# Side-chain changes in a minibinder for a Sel1 repeat protein

The target, from a Sel1 repeat family protein of Actinomadura montaniterrae: MRLTESQRATVAGYGPHGRGLLGRAAAGDADALYRVAVLLGTDPARGEETVPLLIEAAAAGHPGALDLLDASPDGLDAQEAARHAHRLGDRAGRGRDRAGREVALVYYQAAVRGGRLDAAFAITEILQHADGPPGGGRPG

The starting binder, a helical protein of 77 residues: GITMKDILKIIKQIKQIFRKGASLDDLLEFLGEFFSDEVIEDFKNKLESNKDYQEDWADSVMDNEDLMDLIDDYLNA

In silico complex, binder last:
């Protein structure tokens, strides 16, 4: 899948996890395409551009992409994207290791950006258990 | 875009609403810097009318002085 420069910049802005997704999505990885669509779709101005990504992921049988297309066939609704981002954060954080928490923070921040403010609870839980700010001094 | 500091400010304001009875209007004004009217209205309606949503927020921001200290450290850094 070819992403635009703007799409690549947005996803890369989520840090190492986002950059890794770009490589996997270019290789046609259905889960990466789905995750890129979720991260882009939390911006309400970008819902329509997620459709080709979700179609490719759904064609490979990705259940999350199928669910999103069923809910928003003409373009991803930011609240729907935020709900999927929240679940991805929960999944990443389940292992309770540092790498999983760092990935979870990516998706919880995306969920908040899409208007799912209760994902902020999960951010506070991670910060309390991580003994301070995440690596790289991310106060903002 | 919204930053981690902005998210922590939102959490702090929500905690003040439940702990001190602070005005929701101040939080909604702050949210206006980052979110559309549609997002803010949905949040307001849930917070005012959905008991489970209210309890989830209250449980998360209930008396936790370590969380408040962490937020203050972030905001003052």
């Amino acid at each position: 899948m070819r992403l635009t420069e703007s799409q690549r910049a947005t996803v890369a802005g989520y840090g190492p996890h986002g950059r890794g997704l770009l490589g996997r999505a270019a290789a046609g990885d259905a889960d990466a395409l789905y995750r890129v669509a979720v991260l882009l779709g939390t911006d309400p101005a970008r819902g329509e551009e997620t459709v080709p990504l979700l179609i490719e992921a759904a064609a490979a049988g990705h259940p999350g992409a199928l669910d999103l297309l069923d809910a928003s066939p003409d373009g991803l609704d930011a609240q729907e994207a935020a709900r999927h981002a929240h679940r991805l954060g929960d999944r990443a954080g389940r292992g309770r290791d540092r790498a999983g928490r760092e990935v979870a923070l990516v998706y919880y921040q995306a969920a908040v950006r899409g208007g799912r403010l209760d994902a902020a609870f999960a951010i506070t839980e991670i910060l309390q258990h991580a003994d301070g700010p995440p690596g790289g001094g991310r106060p903002g | 875009g919204i930053t981690m500091k902005d998210i922590l400010k939102i959490i702090k304001q929500i905690k003040q609403i439940f702990r001190k009875g602070a005005s929701l209007d101040d939080l909604l004004e702050f949210l206006g810097e980052f979110f559309s009217d549609e997002v803010i209205e949905d949040f307001k309606n849930k917070l005012e009318s959905n008991k489970d949503y209210q309890e989830d927020w209250a449980d998360s921001v209930m008396d936790n002085e370590d969380l408040m200290d962490l937020i203050d450290d972030y905001l003052n850094a």

The site lay mainly along the target's helices from Gln109 to Gln128, where hydrophobic residues such as Val112, Leu117, Phe121 and Leu127 mix with polar ones. Every target residue named below is numbered above 77, so lower numbers always belong to the binder.

All structures and binding outcomes here were computed, not measured. Each trial was made on the best design so far, called the reference, and compared with it.

## The contacts around Leu117 and Leu127

The first trial was F35I+L67Q. Binder loop residue Phe35 lay against target Val112, Arg113, Gly115 and Leu117, while Leu67 in helix 5 touched Thr124. Swapped into the reference, the pair impaired predicted binding and was dropped. No reliable pose emerged. Isoleucine may have covered less surface than the ring, or glutamine may have weakened a nonpolar contact.

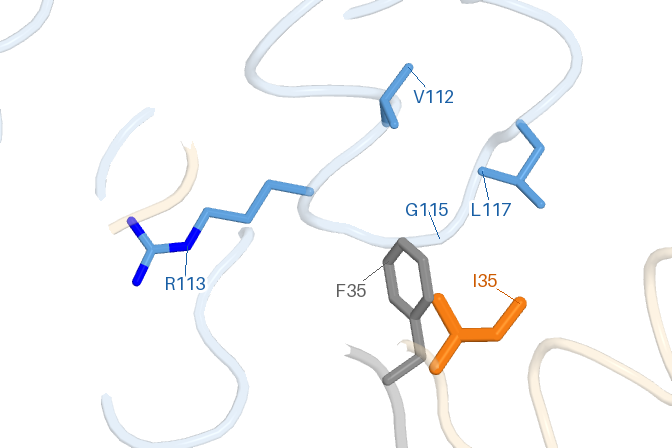
F35I near target Val112, Arg113, Gly115 and Leu117, with the old side chain gray, the new one orange and target residues blue. Only one of the repeated predictions is pictured each time, with dashes for its possible hydrogen bonds; some don't hold up in repeat predictions, and the text doesn't count them.

In E48L+L70Y, Glu48 in helix 3 had no lasting target contact, and Leu70 in helix 5 grazed Leu127 and Gln128. Relative to the reference, the variant was predicted to bind better, and both changes were kept. Tyr70 packed against Leu127, while Leu48 stayed off the target. The firmer contact may have helped, but so may an indirect effect of Leu48.

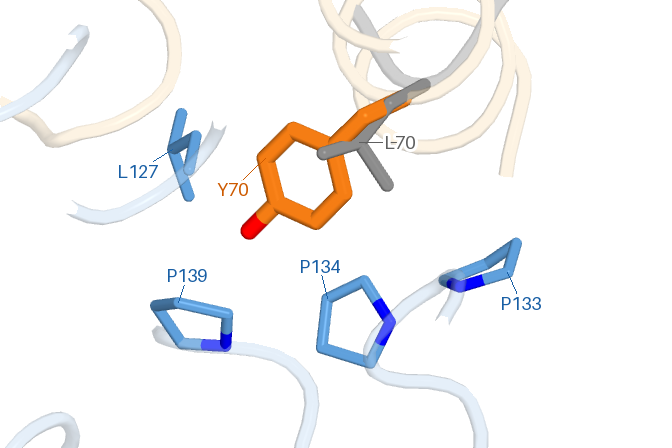
L70Y near target Leu127, Pro133, Pro134 and Pro139, with the old binder laid onto the new pose.

L31F+F43N altered Leu31 in helix 2 and Phe43 in helix 3, both resting on target Leu117. When modeled, it appeared to impair binding severely and was discarded. The binder could not be placed with confidence. A bulkier ring at 31 and a small polar amide at 43 could each have spoiled the hydrophobic fit around Leu117.

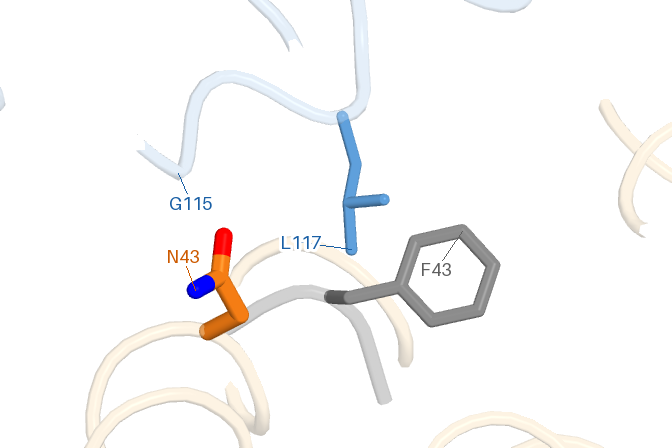
F43N near target Gly115 and Leu117, with the variant laid onto the earlier pose.

Next came I11L+D56N. Ile11 in helix 1 touched target Thr124, and Asp56 in helix 4 touched Phe121. Predicted binding was diminished, so the reference stood. The pose was too uncertain to explain why, although even these conservative changes alter branching or charge.

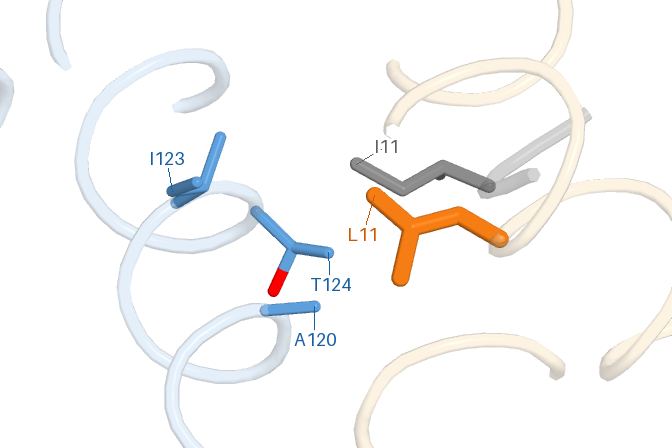
I11L near target Ala120, Ile123 and Thr124.

## The surface from Val112 to Gln128

S23P+F35Y+Q54M returned to Phe35, then touching target Val112, Gly115 and Leu117. Neither loop residue Ser23 nor Gln54 in helix 4 made steady contact. According to the prediction, the combination made the binder much better at holding the target, and it became the reference.

Tyr35 kept the packing on Gly115 and Leu117 and formed a hydrogen bond to the Val112 backbone. Met54 reached Phe121, as did Ile14 and Phe43, while Pro23 remained off the interface. Trp57 gained a hydrogen bond to Thr124, though Tyr53 lost one to Asp118. A ring with an added polar anchor and fuller burial of Phe121 were plausible causes, but no change was tested alone.

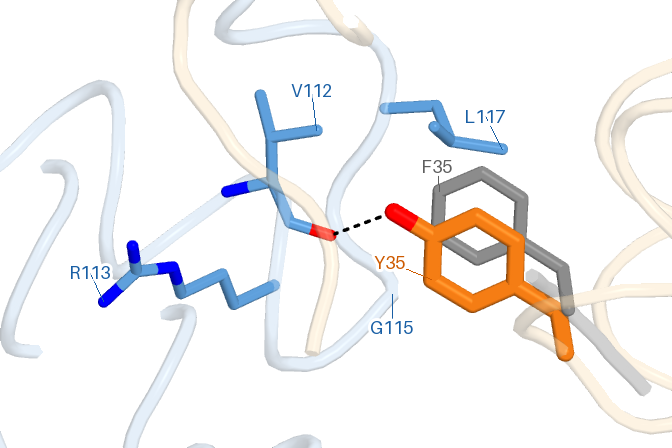
F35Y near target Val112, Arg113, Gly115 and Leu117.

In I14L+V39L+L67N, Ile14 in helix 1 touched target Phe121, Val39 in helix 3 touched Gly115, and Leu67 touched Leu127 and Gln128. Introduced into the reference, these changes sharply impaired predicted binding and were rejected. The pose shifted: Leu39 still met Gly115, but Leu14 only brushed Phe121, and Asn67 traded Leu127 for Thr124. Phe43 and Met54 left Phe121, and Lys46 lost its salt bridge to Asp118. Unraveling the cluster around Phe121 was a likely cost.

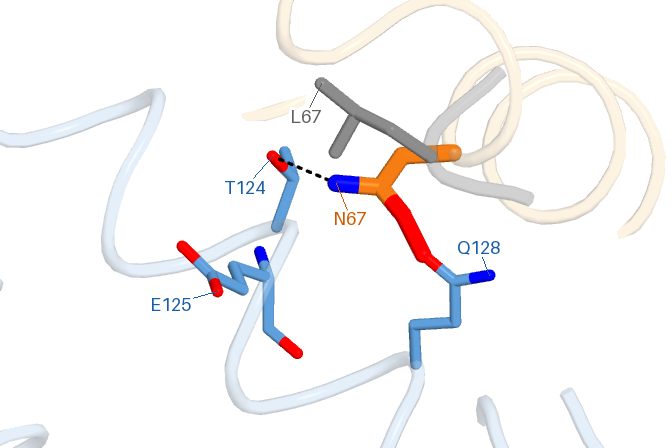
L67N near target Thr124, Glu125 and Gln128, with the old binder laid onto the new pose.

I14A+L31E+N64F replaced Ile14 on target Phe121, Leu31 on Leu117, and Asn64 of helix 5, which skimmed Gln128. This variant was expected to bind far worse than the reference and was set aside. No dependable pose was found. Alanine removes most of a packing side chain, and glutamate is costly to bury against leucine, so either could have contributed; the role of Phe64 was unclear.

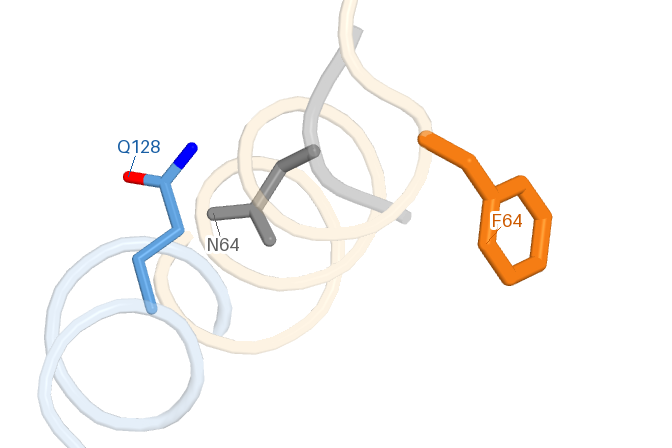
N64F near target Gln128, with the variant laid onto the earlier pose.

## Helix 1 and neighboring contacts

M4W+V39I enlarged Met4 in helix 1, which lay on target Gln109 and Ile123, and Val39, which lay on Gly115. In the model it appeared to enhance binding, and both changes were carried forward. Trp4 kept methionine's partners and added Leu127. Ile39 retained valine's branching near the backbone while extending to Gln79. The wider coverage may have outweighed the loss of Ile7 from Ile123, of Ile11 from Thr124, and of Trp57's hydrogen bond.

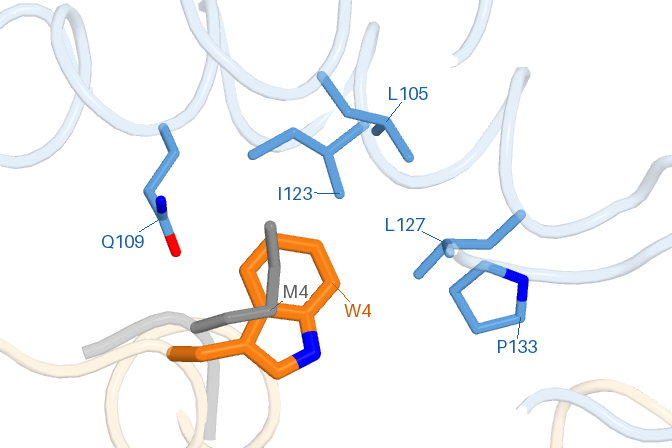
M4W near target Leu105, Gln109, Ile123, Leu127 and Pro133.

The next trial examined I2V+N64D. Ile2, in the loop before helix 1, packed on target Arg113 and hydrogen-bonded to it through the backbone; Asn64 still skimmed Gln128. Predicted binding was essentially unaffected, and the reference was retained. Despite a shifted pose, Val2 preserved both interactions, while Asp64 made no steady contact. Tolerance seemed reasonable, since a backbone bond can survive a shorter side chain and Asn64 had been marginal.

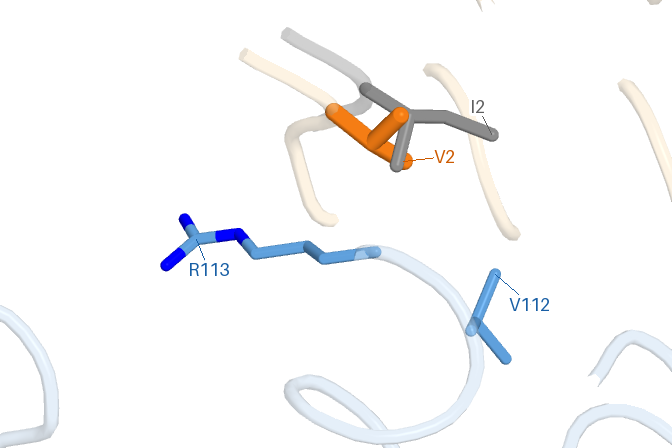
I2V near target Val112 and Arg113.

In L8F+F43H+L67E, Leu8 in helix 1 grazed target Leu127, Phe43 bridged Leu117 and Phe121, and Leu67 touched Leu127 and Gln128. In the prediction this binder was much worse at holding the target, so it was dropped. In a shifted pose, Phe8 packed on Leu127, but His43 lost Phe121 and Glu67 lost Leu127. Making two hydrophobic contacts polar probably cost more than the new ring could supply.

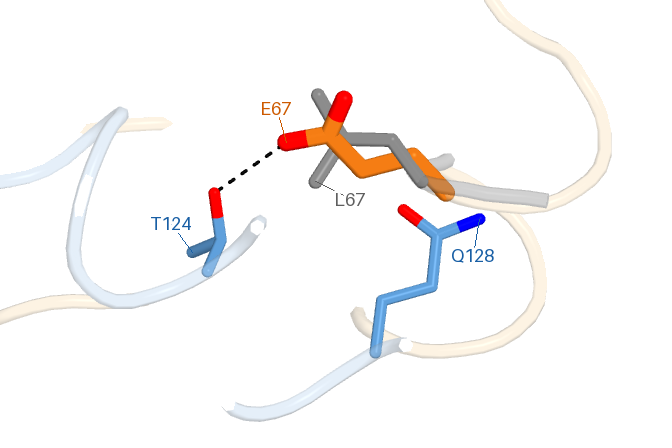
L67E near target Thr124 and Gln128, with the old binder laid onto the new pose.

L8I+I10E changed Leu8, at the edge of target Leu127, and its helix 1 neighbor Ile10, which had no regular target contact. Placed in the reference, the pair greatly impaired predicted binding and was not kept. The pose was unresolved, and the old contacts did not explain so large a loss. Disturbed packing within the binder was one possibility.

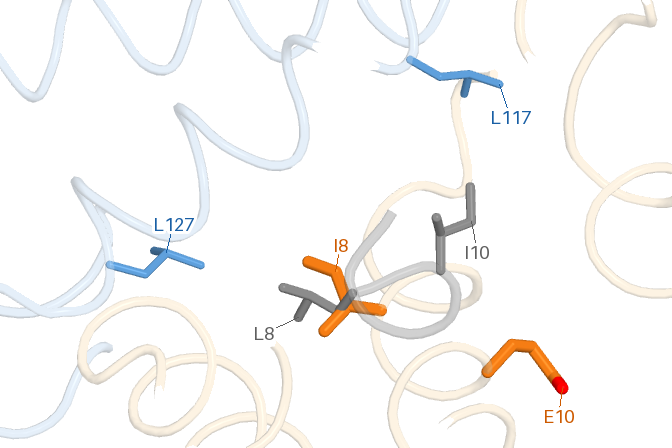
L8I+I10E with target Leu117 and Leu127, with the variant laid onto the earlier pose.

W4V+L8V shortened Trp4, which spanned target Gln109, Ile123 and Leu127, and Leu8 beside Leu127. Relative to the reference, it was predicted to bind much worse and was discarded. The binder shifted, with Val4 only brushing Gln109 and Arg113, and Val8 out of steady contact. Valine was probably too small to cover the surface that tryptophan had occupied, although Val8 may have shared the blame.

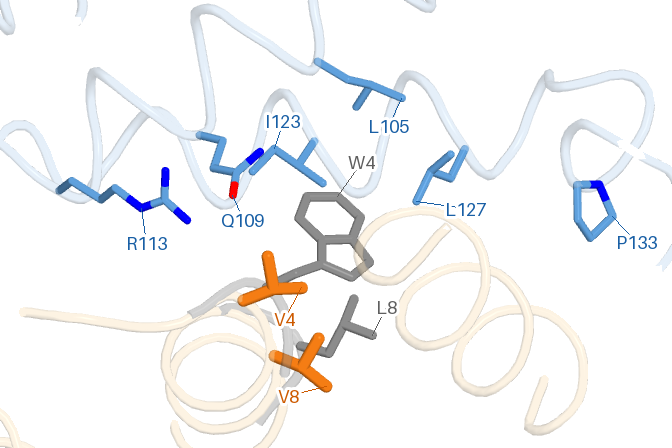
W4V+L8V near target Leu105, Gln109, Arg113, Ile123, Leu127 and Pro133.

## Across the face, from Gly115 to Gln128

In I11M+Y35I+S60F, Ile11 lightly touched target Ala120, Ile123 and Thr124. Tyr35 bonded to the Val112 backbone and packed on Gly115 and Leu117, while Ser60 in helix 4 hydrogen-bonded to Gln128. The modeled changes appeared to impair binding heavily and were rejected. No trustworthy pose remained. Ile35 and Phe60 each lacked a hydroxyl that their predecessors carried, a plausible cost, and Met11 may also have fitted poorly.

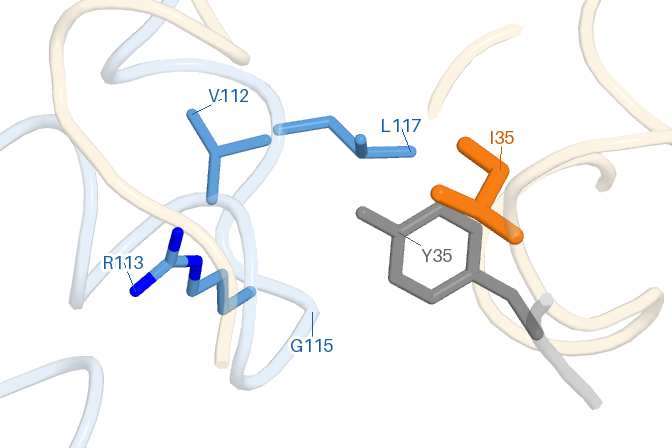
Y35I near target Val112, Arg113, Gly115 and Leu117, with the variant laid onto the earlier pose.

Q13M+Y70L was examined next. Gln13 in helix 1 made no steady target contact, and Tyr70 by then rested on target Pro133. Predicted binding was enhanced, and this variant became the reference. Met13 stayed off the target, while Leu70 packed on Leu127. As the pose shifted, Trp4 left Leu127 but gained Leu105 and a hydrogen bond to Gln109, and Ile7 regained Ile123.

Position 70 had now gone from leucine to tyrosine and back, each time within a predicted improvement. Reaching Leu127 in the current pose may have mattered more than the residue's identity, or the accompanying changes may have supplied the gains.

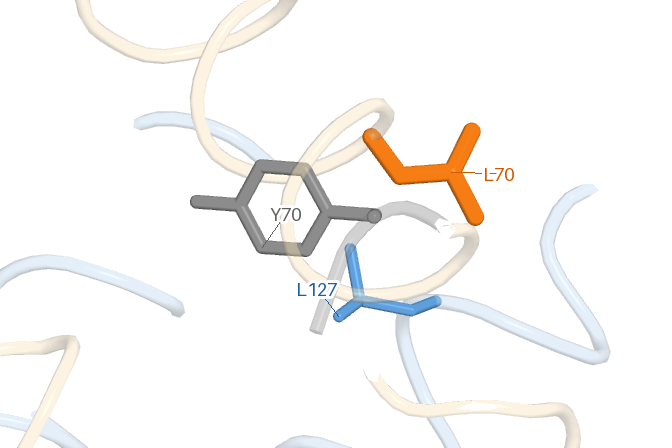
Y70L near target Leu127, with the old binder laid onto the new pose.

I39L+W57M altered Ile39, on target Gln79 and Gly115, and Trp57 in helix 4, which packed on Phe121 and Thr124 and again hydrogen-bonded to Thr124. According to the prediction, the binder became far worse at holding the target, and the reference stood. The pose moved, Leu39 only skimmed its partners, and Met57 made no lasting contact. Methionine offers neither tryptophan's broad ring nor its hydrogen-bond donor, which probably contributed.

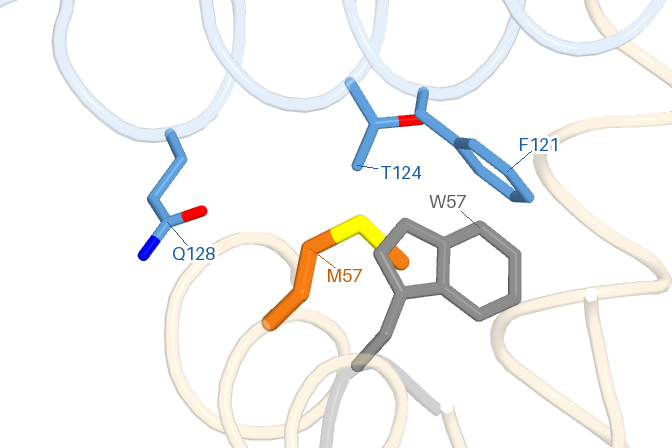
W57M near target Phe121, Thr124 and Gln128.

I39L+M54P paired the same change to Ile39 with replacement of Met54, which lay on target Phe121. Swapped into the reference, it severely impaired predicted binding and was dropped. Leu39 kept only Gly115. Pro54 and Leu47 were out of contact with Phe121, although Tyr53 moved onto it. Proline may have distorted helix 4 as well as removing a contact. Leu39 had appeared only in poor variants, but never alone.

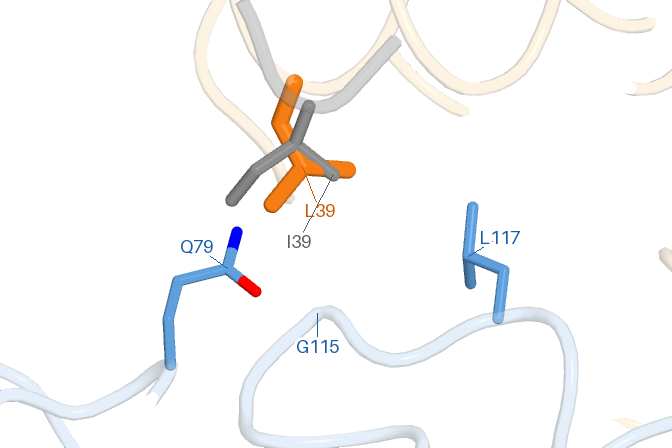
I39L near target Gln79, Gly115 and Leu117.

I14E+I39M replaced Ile14 on target Phe121 and Ile39 on Gln79 and Gly115. The variant was predicted to bind far worse than the reference and was not adopted. Its pose could not be established. A charge against Phe121 was a likely liability, and flexible methionine may have fitted Gly115 less well than a compact, branched residue.

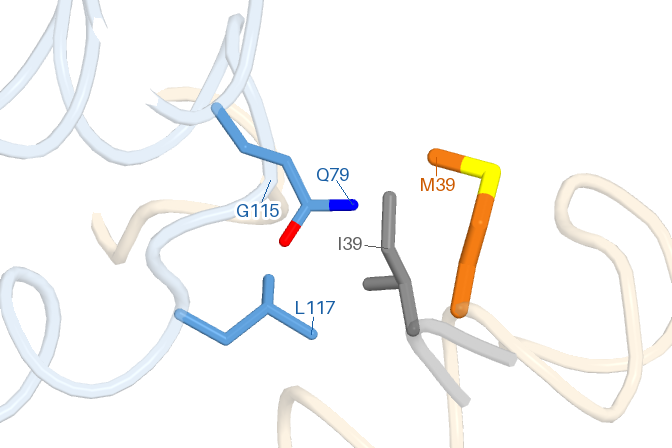
I39M near target Gln79, Gly115 and Leu117, with the variant laid onto the earlier pose.

## The interface as a whole

The best design came from the Q13M+Y70L trial and carried M4W+Q13M+S23P+F35Y+V39I+E48L+Q54M relative to the start. It was predicted to bind far better than the starting binder, with a confidently modeled interface.

Its sequence: GITWKDILKIIKMIKQIFRKGAPLDDLLEFLGEFYSDEIIEDFKNKLLSNKDYMEDWADSVMDNEDLMDLIDDYLNA

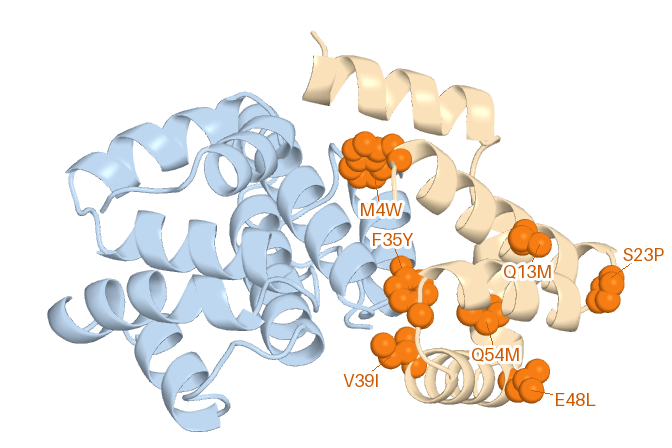
The final complex, with the target pale blue, the binder pale orange and side chains that differ from the start as orange spheres.

The predictions favored hydrophobic cover for target Leu117 and Phe121, supplied by binder Ile14, Leu31, Phe43, Leu47, Met54 and Trp57. Target Leu127 drew a further nonpolar group in Leu67, Leu70, Ile71 and Tyr74. Favored designs also had a large aromatic at position 4 over Leu105, Gln109 and Ile123, isoleucine at 11 against Thr124, and isoleucine or valine at 39 against Gly115.

The modeled anchors combined rings with hydrogen bonds: Trp4 to target Gln109, Tyr35 to the Val112 backbone, and Trp57 to Thr124. Salt bridges from Lys46 to Asp118 and from Asp73 to Arg98 accompanied them, though neither was tested directly.

Because changes always came in groups, the cautions for single positions remain inferences. The predictions argued against polar or charged residues at 14, 31, 43 and 67, against giving up the rings at 4, 35 and 57, and against proline at 54. Even hydrophobic substitutes at 8, 11, 14 and 31, and leucine or methionine at 39, appeared only in variants predicted to bind worse, suggesting that this target rewards a matching shape as well as a nonpolar surface.